# Nanobody substitutions at an interface with BglII

## The starting design

The starting design was a 120-residue nanobody that lay against the restriction endonuclease BglII, using its three complementarity-determining regions (CDRs) and part of its framework. All structures and binding effects described here were computed, not measured, and may be mistaken.

Target sequence: MSVRLVKYSYRFAEQVFNGRLNLKTEMEEVILEACKDLTILSRPNLNKILDELFVAKGWQRQAPVFSSEEAAYAKMDFLKDRIGVEVQFGHASFIGIDLLKMQIASYSNLDNIDFGVYIVTTNKMQKYLKSNYRLKWDGSLSYEKVIKYLPHIKSAIQVPIYVIGIDI

Starting nanobody: DVQLVESGGGLVQPGGSLRLSCAASGFTSILDEMGWFRQAPGKEREFIGSIHVEQSPTFYAVSEKGRFTISRDNSKNTLYLQMNSLRPEDTAVYYCAAEAFRPVETTDYWGQGTLVTVSS

Computed backbone of the complex, before any changes:
Amino acid sequence: MSVRLVKYSYRFAEQVFNGRLNLKTEMEEVILEACKDLTILSRPNLNKILDELFVAKGWQRQAPVFSSEEAAYAKMDFLKDRIGVEVQFGHASFIGIDLLKMQIASYSNLDNIDFGVYIVTTNKMQKYLKSNYRLKWDGSLSYEKVIKYLPHIKSAIQVPIYVIGIDI
Amino acid sequence: DVQLVESGGGLVQPGGSLRLSCAASGFTSILDEMGWFRQAPGKEREFIGSIHVEQSPTFYAVSEKGRFTISRDNSKNTLYLQMNSLRPEDTAVYYCAAEAFRPVETTDYWGQGTLVTVSS
């Protein structure tokens, strides 16, 4: 079985990302490289591998969402060339704050991003890792849940978002 | 099916203004979002901004907020792009796009484009 990426475009995000095709290709290569050894892909380890690979490609780690230094709690996982990235392998309840961070980063005085990328795993990927390697993925946010929510919240989340699902 | 037709392009001097229109026809009730893109010769297509079709509030364009304004006439299914203080760098083909509401995947509709040339 080999890892593949599934994609969902929220508010023209794919067409916006296609304007920076070199970075789209770079990001896909980073994600696929991070997943080359399926036997070690626990949630914490996949986060660590992605962090190391994104930073090695020049992405800013833990980029502030607010302009104030006092607001250090709200950060995007990675930022480069006005592309904000959130990686979420944790609980489904985090979807709200993740989307809100992307919206805030694109709005008003912050204006740090043109669009967001949301990296998650599919239900199939989570089941495969649990069944074949006893890796703990129960209760994780899924790609399928994200793409079901996004069409219903366009009045609240206006920033384009490219959802990437790590699939198998 | 949905058809998008842009109009209002042409030759304009630097510092001038143009208003582009995009008329949507056909099964327009399936549309959820409309937006503007542009493509200069030899460059990649650039997003200008978008507006939610069913919600009253007008969204402002993400790029070029100070010079470009996106609006929509709900009664005529017409999207507008008001461009002010035009520069030679704004020379491009301008495309209207629409996104249909789909539960699983997004379907995009595109106009043929209208050429805007900013030159003295």

Numbering is sequential along each chain and follows no antibody scheme. The interface centred on F12, in a target loop, which was surrounded by nanobody residues E33, F37, S50, A97 and E99. In CDR1, D32 and E33 formed salt bridges with target K154 and R11, respectively. CDR2 reached target Q158 through F59, and CDR3 reached target P151 through F101. Framework residues covered the target helix bearing Q15, V16 and G19.

Each candidate was built from and compared with the baseline, the best design up to that point.

## Around target R11 and F12

The first candidate combined E33D, S50I, E99F and V104M, and gave a large predicted loss. The model could not place it reliably, so its contacts were unknown. Aspartate shortened the side chain that had reached target R11, while phenylalanine lacked the group with which E99 had hydrogen-bonded to the target F12 backbone. Either might have contributed.

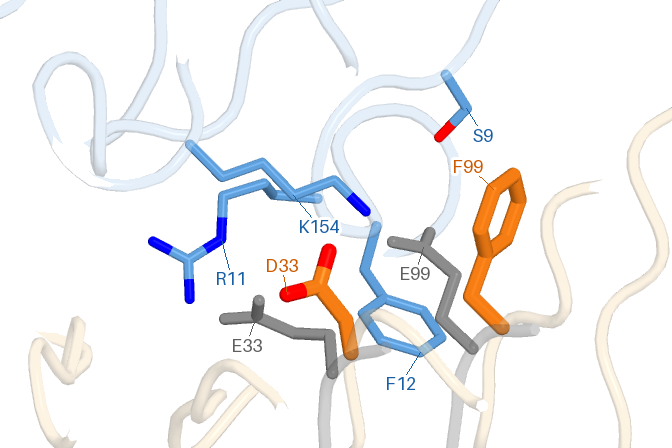
E33D and E99F, with old side chains in gray, new ones in orange, and target S9, R11, F12 and K154 in blue. Here and below, any dashes link polar atoms that lie close in one sampled model; the text follows the consensus of the predictions, so the two can differ.

E33D with the CDR3 substitutions E99R, R102F and D108R was also far inferior by the score. No dependable complex emerged. Replacing two acidic residues with arginines near target R11 and F12 may have brought both crowding and charge repulsion.

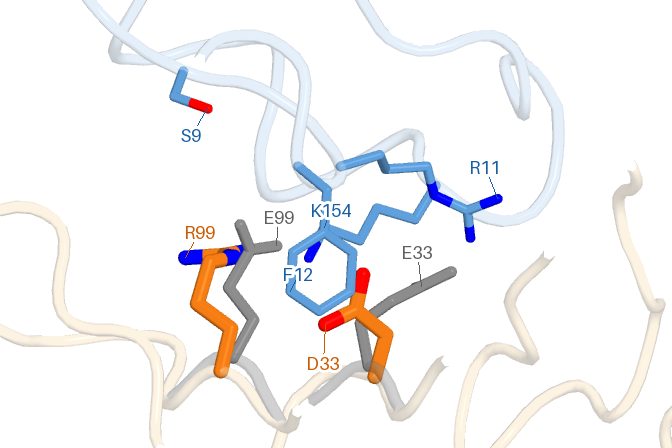
E99R and E33D laid onto the baseline pose, beside target S9, R11, F12 and K154.

S50L and F59S in CDR2, together with D108M, were predicted to weaken binding greatly. The docking was again uncertain. Leucine added bulk where a small serine had met target F12, and F59S removed the ring that had rested against target Q158, but their effects could not be separated.

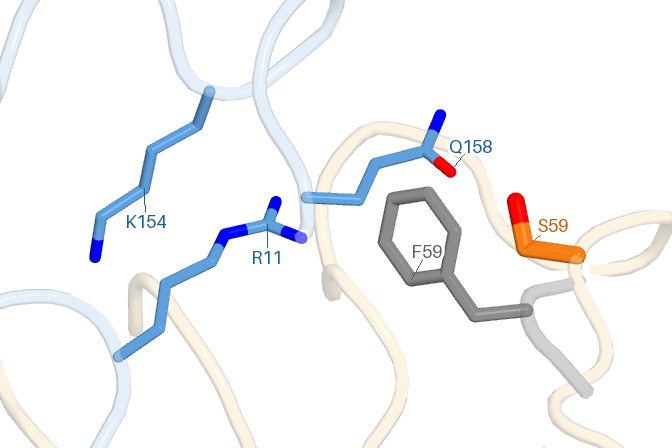
F59S laid onto the baseline pose, with target R11, K154 and Q158.

E33V alone, in CDR1, produced a large predicted gain and became the baseline. Valine gave up the salt bridge to target R11, yet stayed against R11 and F12 and also reached K154. Nearby, nanobody S50 gained a hydrogen bond to target R11, while F37 and H52 gained contacts with target V16 and S155, respectively. A compact nonpolar group probably suited this spot beside an aromatic ring better than a carboxylate, which is costly to remove from water.

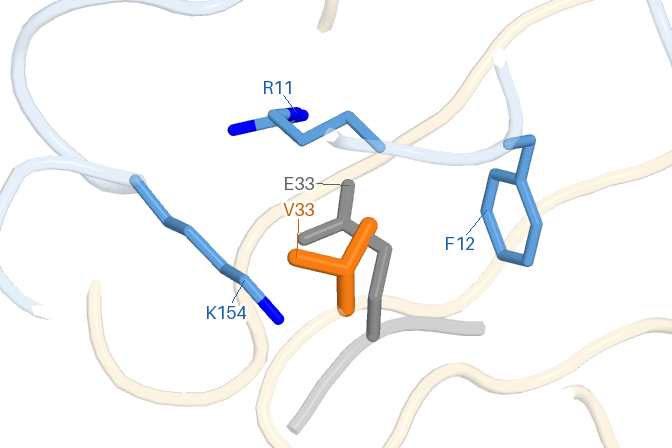
E33V beside target R11, F12 and K154.

## Around target P151 and K154

On the V33 baseline, S50T, F101L and D108E brought a large predicted loss. The nanobody shifted, leaving T50 only grazing target F12, although E108 kept its contact there. L101 met target K154, whereas phenylalanine had covered P151 and H152. Nanobody D32 switched its salt bridge from target K154 to R11, and V33 lost contact with both, suggesting that the disturbance spread beyond the substituted sites.

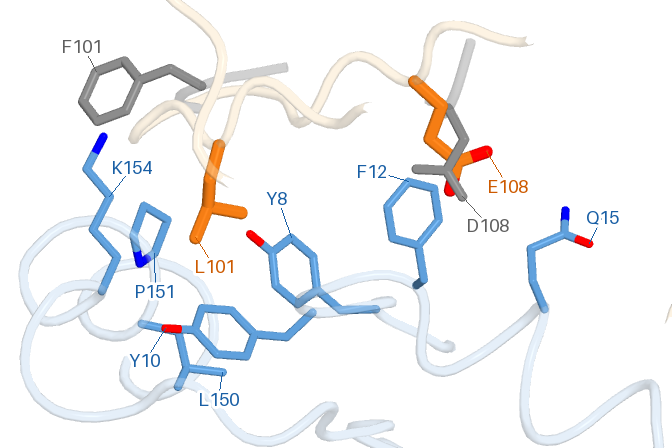
F101L and D108E among target residues including F12, Q15, P151 and K154.

The candidate carrying D32E, Q55W and F101H was inferior by the score. E32 preserved the salt bridge to target K154. In CDR2, W55 stayed against target S155 without glutamine's hydrogen bond, while the more polar H101 left target H152 and scarcely reached P151. These losses, and that of V33's contact with target K154, may explain the result.

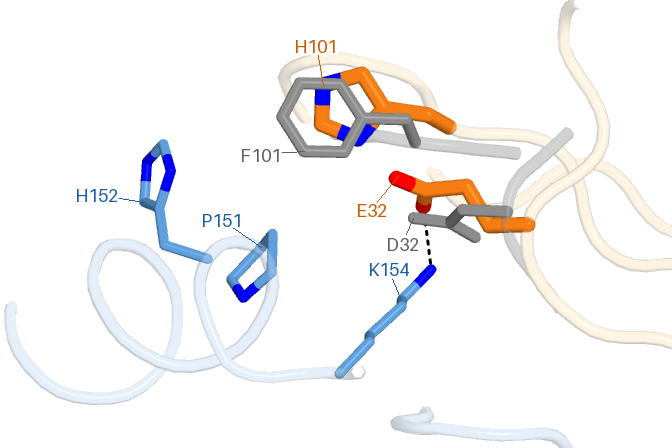
D32E and F101H beside target P151, H152 and K154.

A100R, F101I, V104Y and D108V, all in CDR3, were predicted to strengthen binding and were carried forward together. I101 lay against target R11, P151 and K154. Y104 reached target I147, where valine had found no lasting partner, and V108 met target Q15 as well as F12. R100 made no persistent contact. The backbone of nanobody R102 gained a hydrogen bond to target Y8, although some interactions disappeared, including a salt bridge from E99 to target K154. Broader nonpolar contact plausibly outweighed these losses, but no substitution could be credited alone.

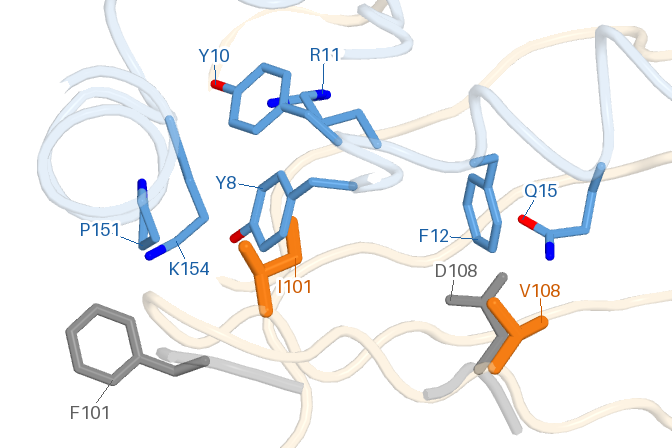
F101I and D108V among target residues including R11, F12, Q15, P151 and K154.

Adding H52Y, R102V and E105Y left predicted binding essentially unchanged, and the baseline was retained. Y52 kept histidine's contact with target K154 and added R11, while framework F47 lost target P160. Position 105 remained marginal. V102 preserved the hydrogen bond to target Y8, as suits an interaction made through the main chain.

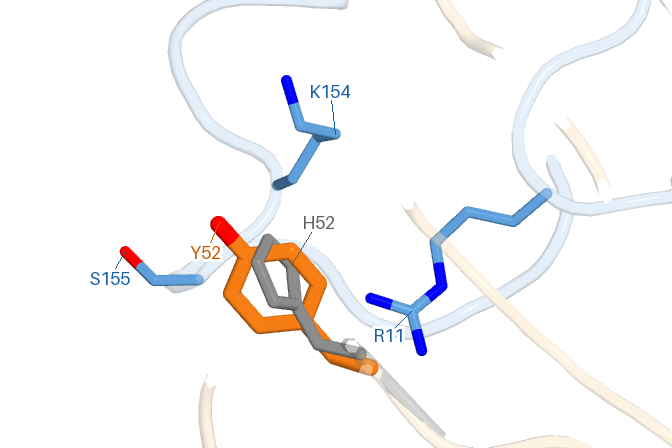
H52Y beside target R11, K154 and S155.

## CDR3 and the target segment from Y8 to Q15

D32E, F59S, E99Y and Y104N together scored as far inferior. The complex could not be modelled reliably. In the baseline, E99 had hydrogen-bonded to the backbone of target R11 and F12, F59 had spread over target S106, D114 and Q158 to P160, and Y104 had met target I147. Several separate supports were probably disturbed at once.

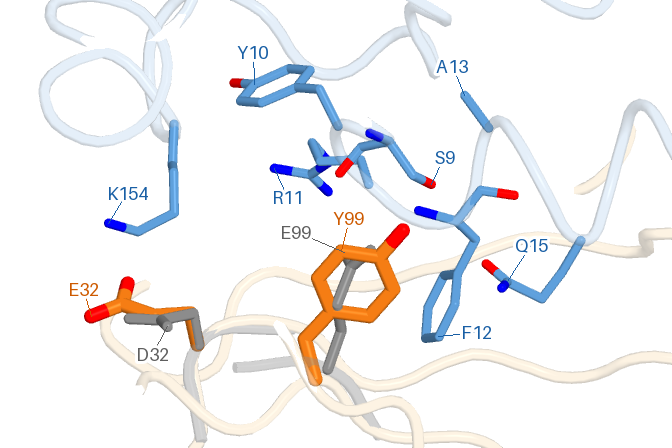
E99Y and D32E laid onto the baseline pose, with target residues including R11, F12 and K154.

P57F, P103E and Y104L made no appreciable predicted difference and were not kept. F57 contacted target Q158, as proline had. E103 traded target P151 for contact with K148 and a hydrogen bond to H152. This may have offset the departure of L104 from target I147 and the contacts lost by nanobody F47 and F59.

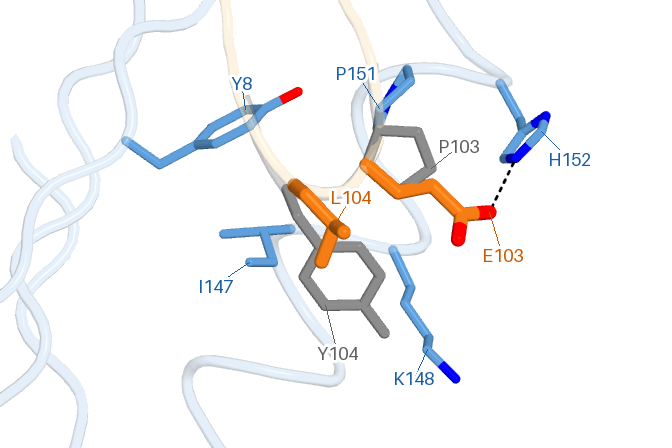
P103E and Y104L with target Y8, I147, K148, P151 and H152.

The single substitution E99Q scored about level with the baseline, which stayed in place. Glutamine kept the hydrogen bonds to the backbone of target R11 and F12 and added one to S9, while nanobody T106 lost its own bond there. Hydrogen bonding at this side-chain length therefore appeared to matter more than negative charge.

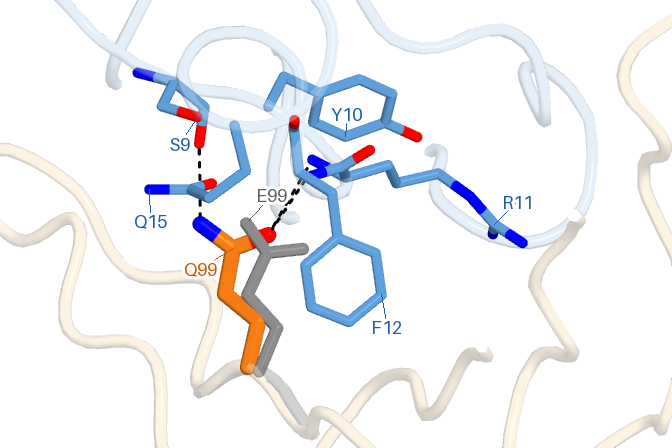
E99Q beside target S9, Y10, R11, F12 and Q15.

## The CDR1 and CDR2 side of the interface

A large predicted loss followed G35K, S56D, A97V and V108I. No trustworthy arrangement was obtained. Nanobody G35 had been at the fringe of target F12, with A97 and V108 directly against it, so enlarging all three may have left the ring too little room.

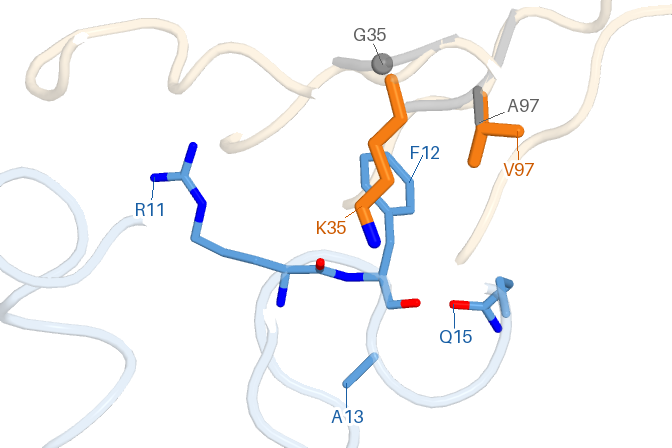
G35K and A97V laid onto the baseline pose, with target R11, F12, A13 and Q15.

The CDR2 substitutions I51L, S56V and T58K were predicted to weaken binding. Position 51 only brushed target R11 before and after, and positions 56 and 58 had no stable partner in either design. Nanobody F59 lost target D114, but otherwise the contacts offered little explanation.

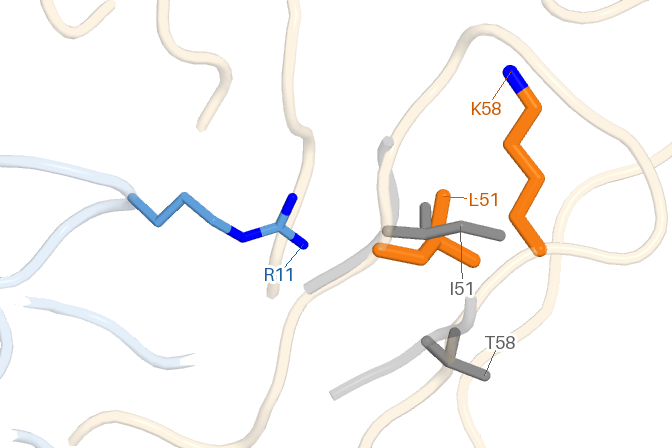
I51L and T58K with target R11.

V33W, A97M, I101W and V108S yielded a far inferior candidate by the score. Its position on the target was unresolved. Tryptophans and methionine probably overfilled the space around target R11, F12 and P151, while serine removed nonpolar surface that had faced target F12 and Q15.

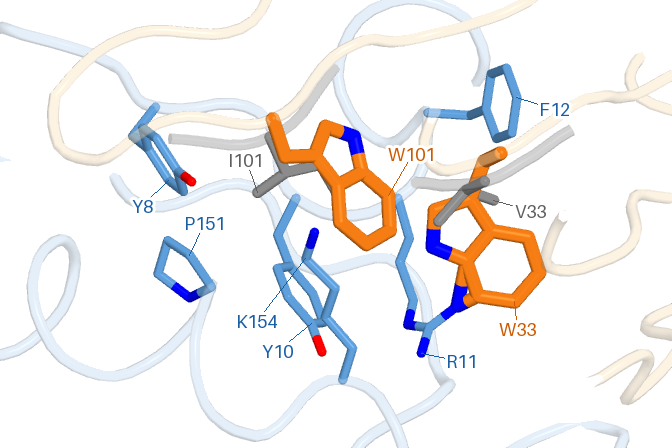
I101W and V33W laid onto the baseline pose, with target residues including R11, F12, P151 and K154.

H52S, Q55T and S56G in CDR2 gave a predicted gain and were retained. S52 exchanged histidine's contact with target K154 for a hydrogen bond to R11. T55 settled against target S155, whereas Q55 had no consistent contact in this baseline. G56 had no lasting partner, though it may have eased the loop's turn. The shorter side chains seemed to fit better as a set.

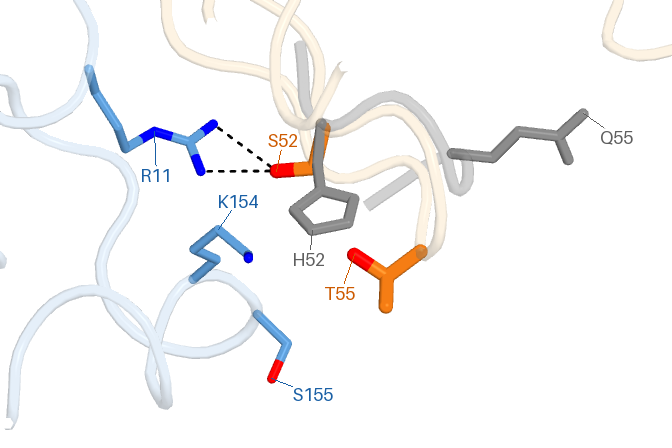
H52S and Q55T beside target R11, K154 and S155.

## The interface as a whole

This last candidate was the best overall and far superior to the start by the score. It carried E33V, H52S, Q55T, S56G, A100R, F101I, V104Y and D108V, and its interface was predicted with confidence.

Final nanobody: DVQLVESGGGLVQPGGSLRLSCAASGFTSILDVMGWFRQAPGKEREFIGSISVETGPTFYAVSEKGRFTISRDNSKNTLYLQMNSLRPEDTAVYYCAAERIRPYETTVYWGQGTLVTVSS

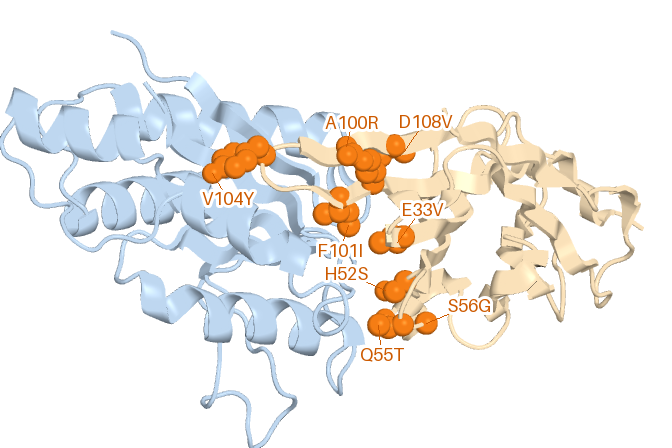
The final complex, with the target in pale blue, the nanobody in pale orange, and side chains that differ from the start as orange spheres.

The predictions favored a close, largely nonpolar enclosure for target F12, formed by nanobody V33, F37, S50, A97 and V108. The clearest preference was for valine over glutamate at 33, even at the cost of a salt bridge. At 99, either glutamate or glutamine could supply hydrogen bonds to the target backbone.

Around this core, the favored design kept D32 paired with target K154 and an aromatic F59 over target Q158 to P160. It placed I101 by target P151, Y104 by target I147, and short hydroxyl side chains at 52 and 55, although these were only assessed in groups.

With the same caveat, the predictions argued against enlarging nanobody positions 35, 50 or 97, placing tryptophan at 33 or 101, introducing an aromatic residue or arginine at 99, or reducing F59 to serine.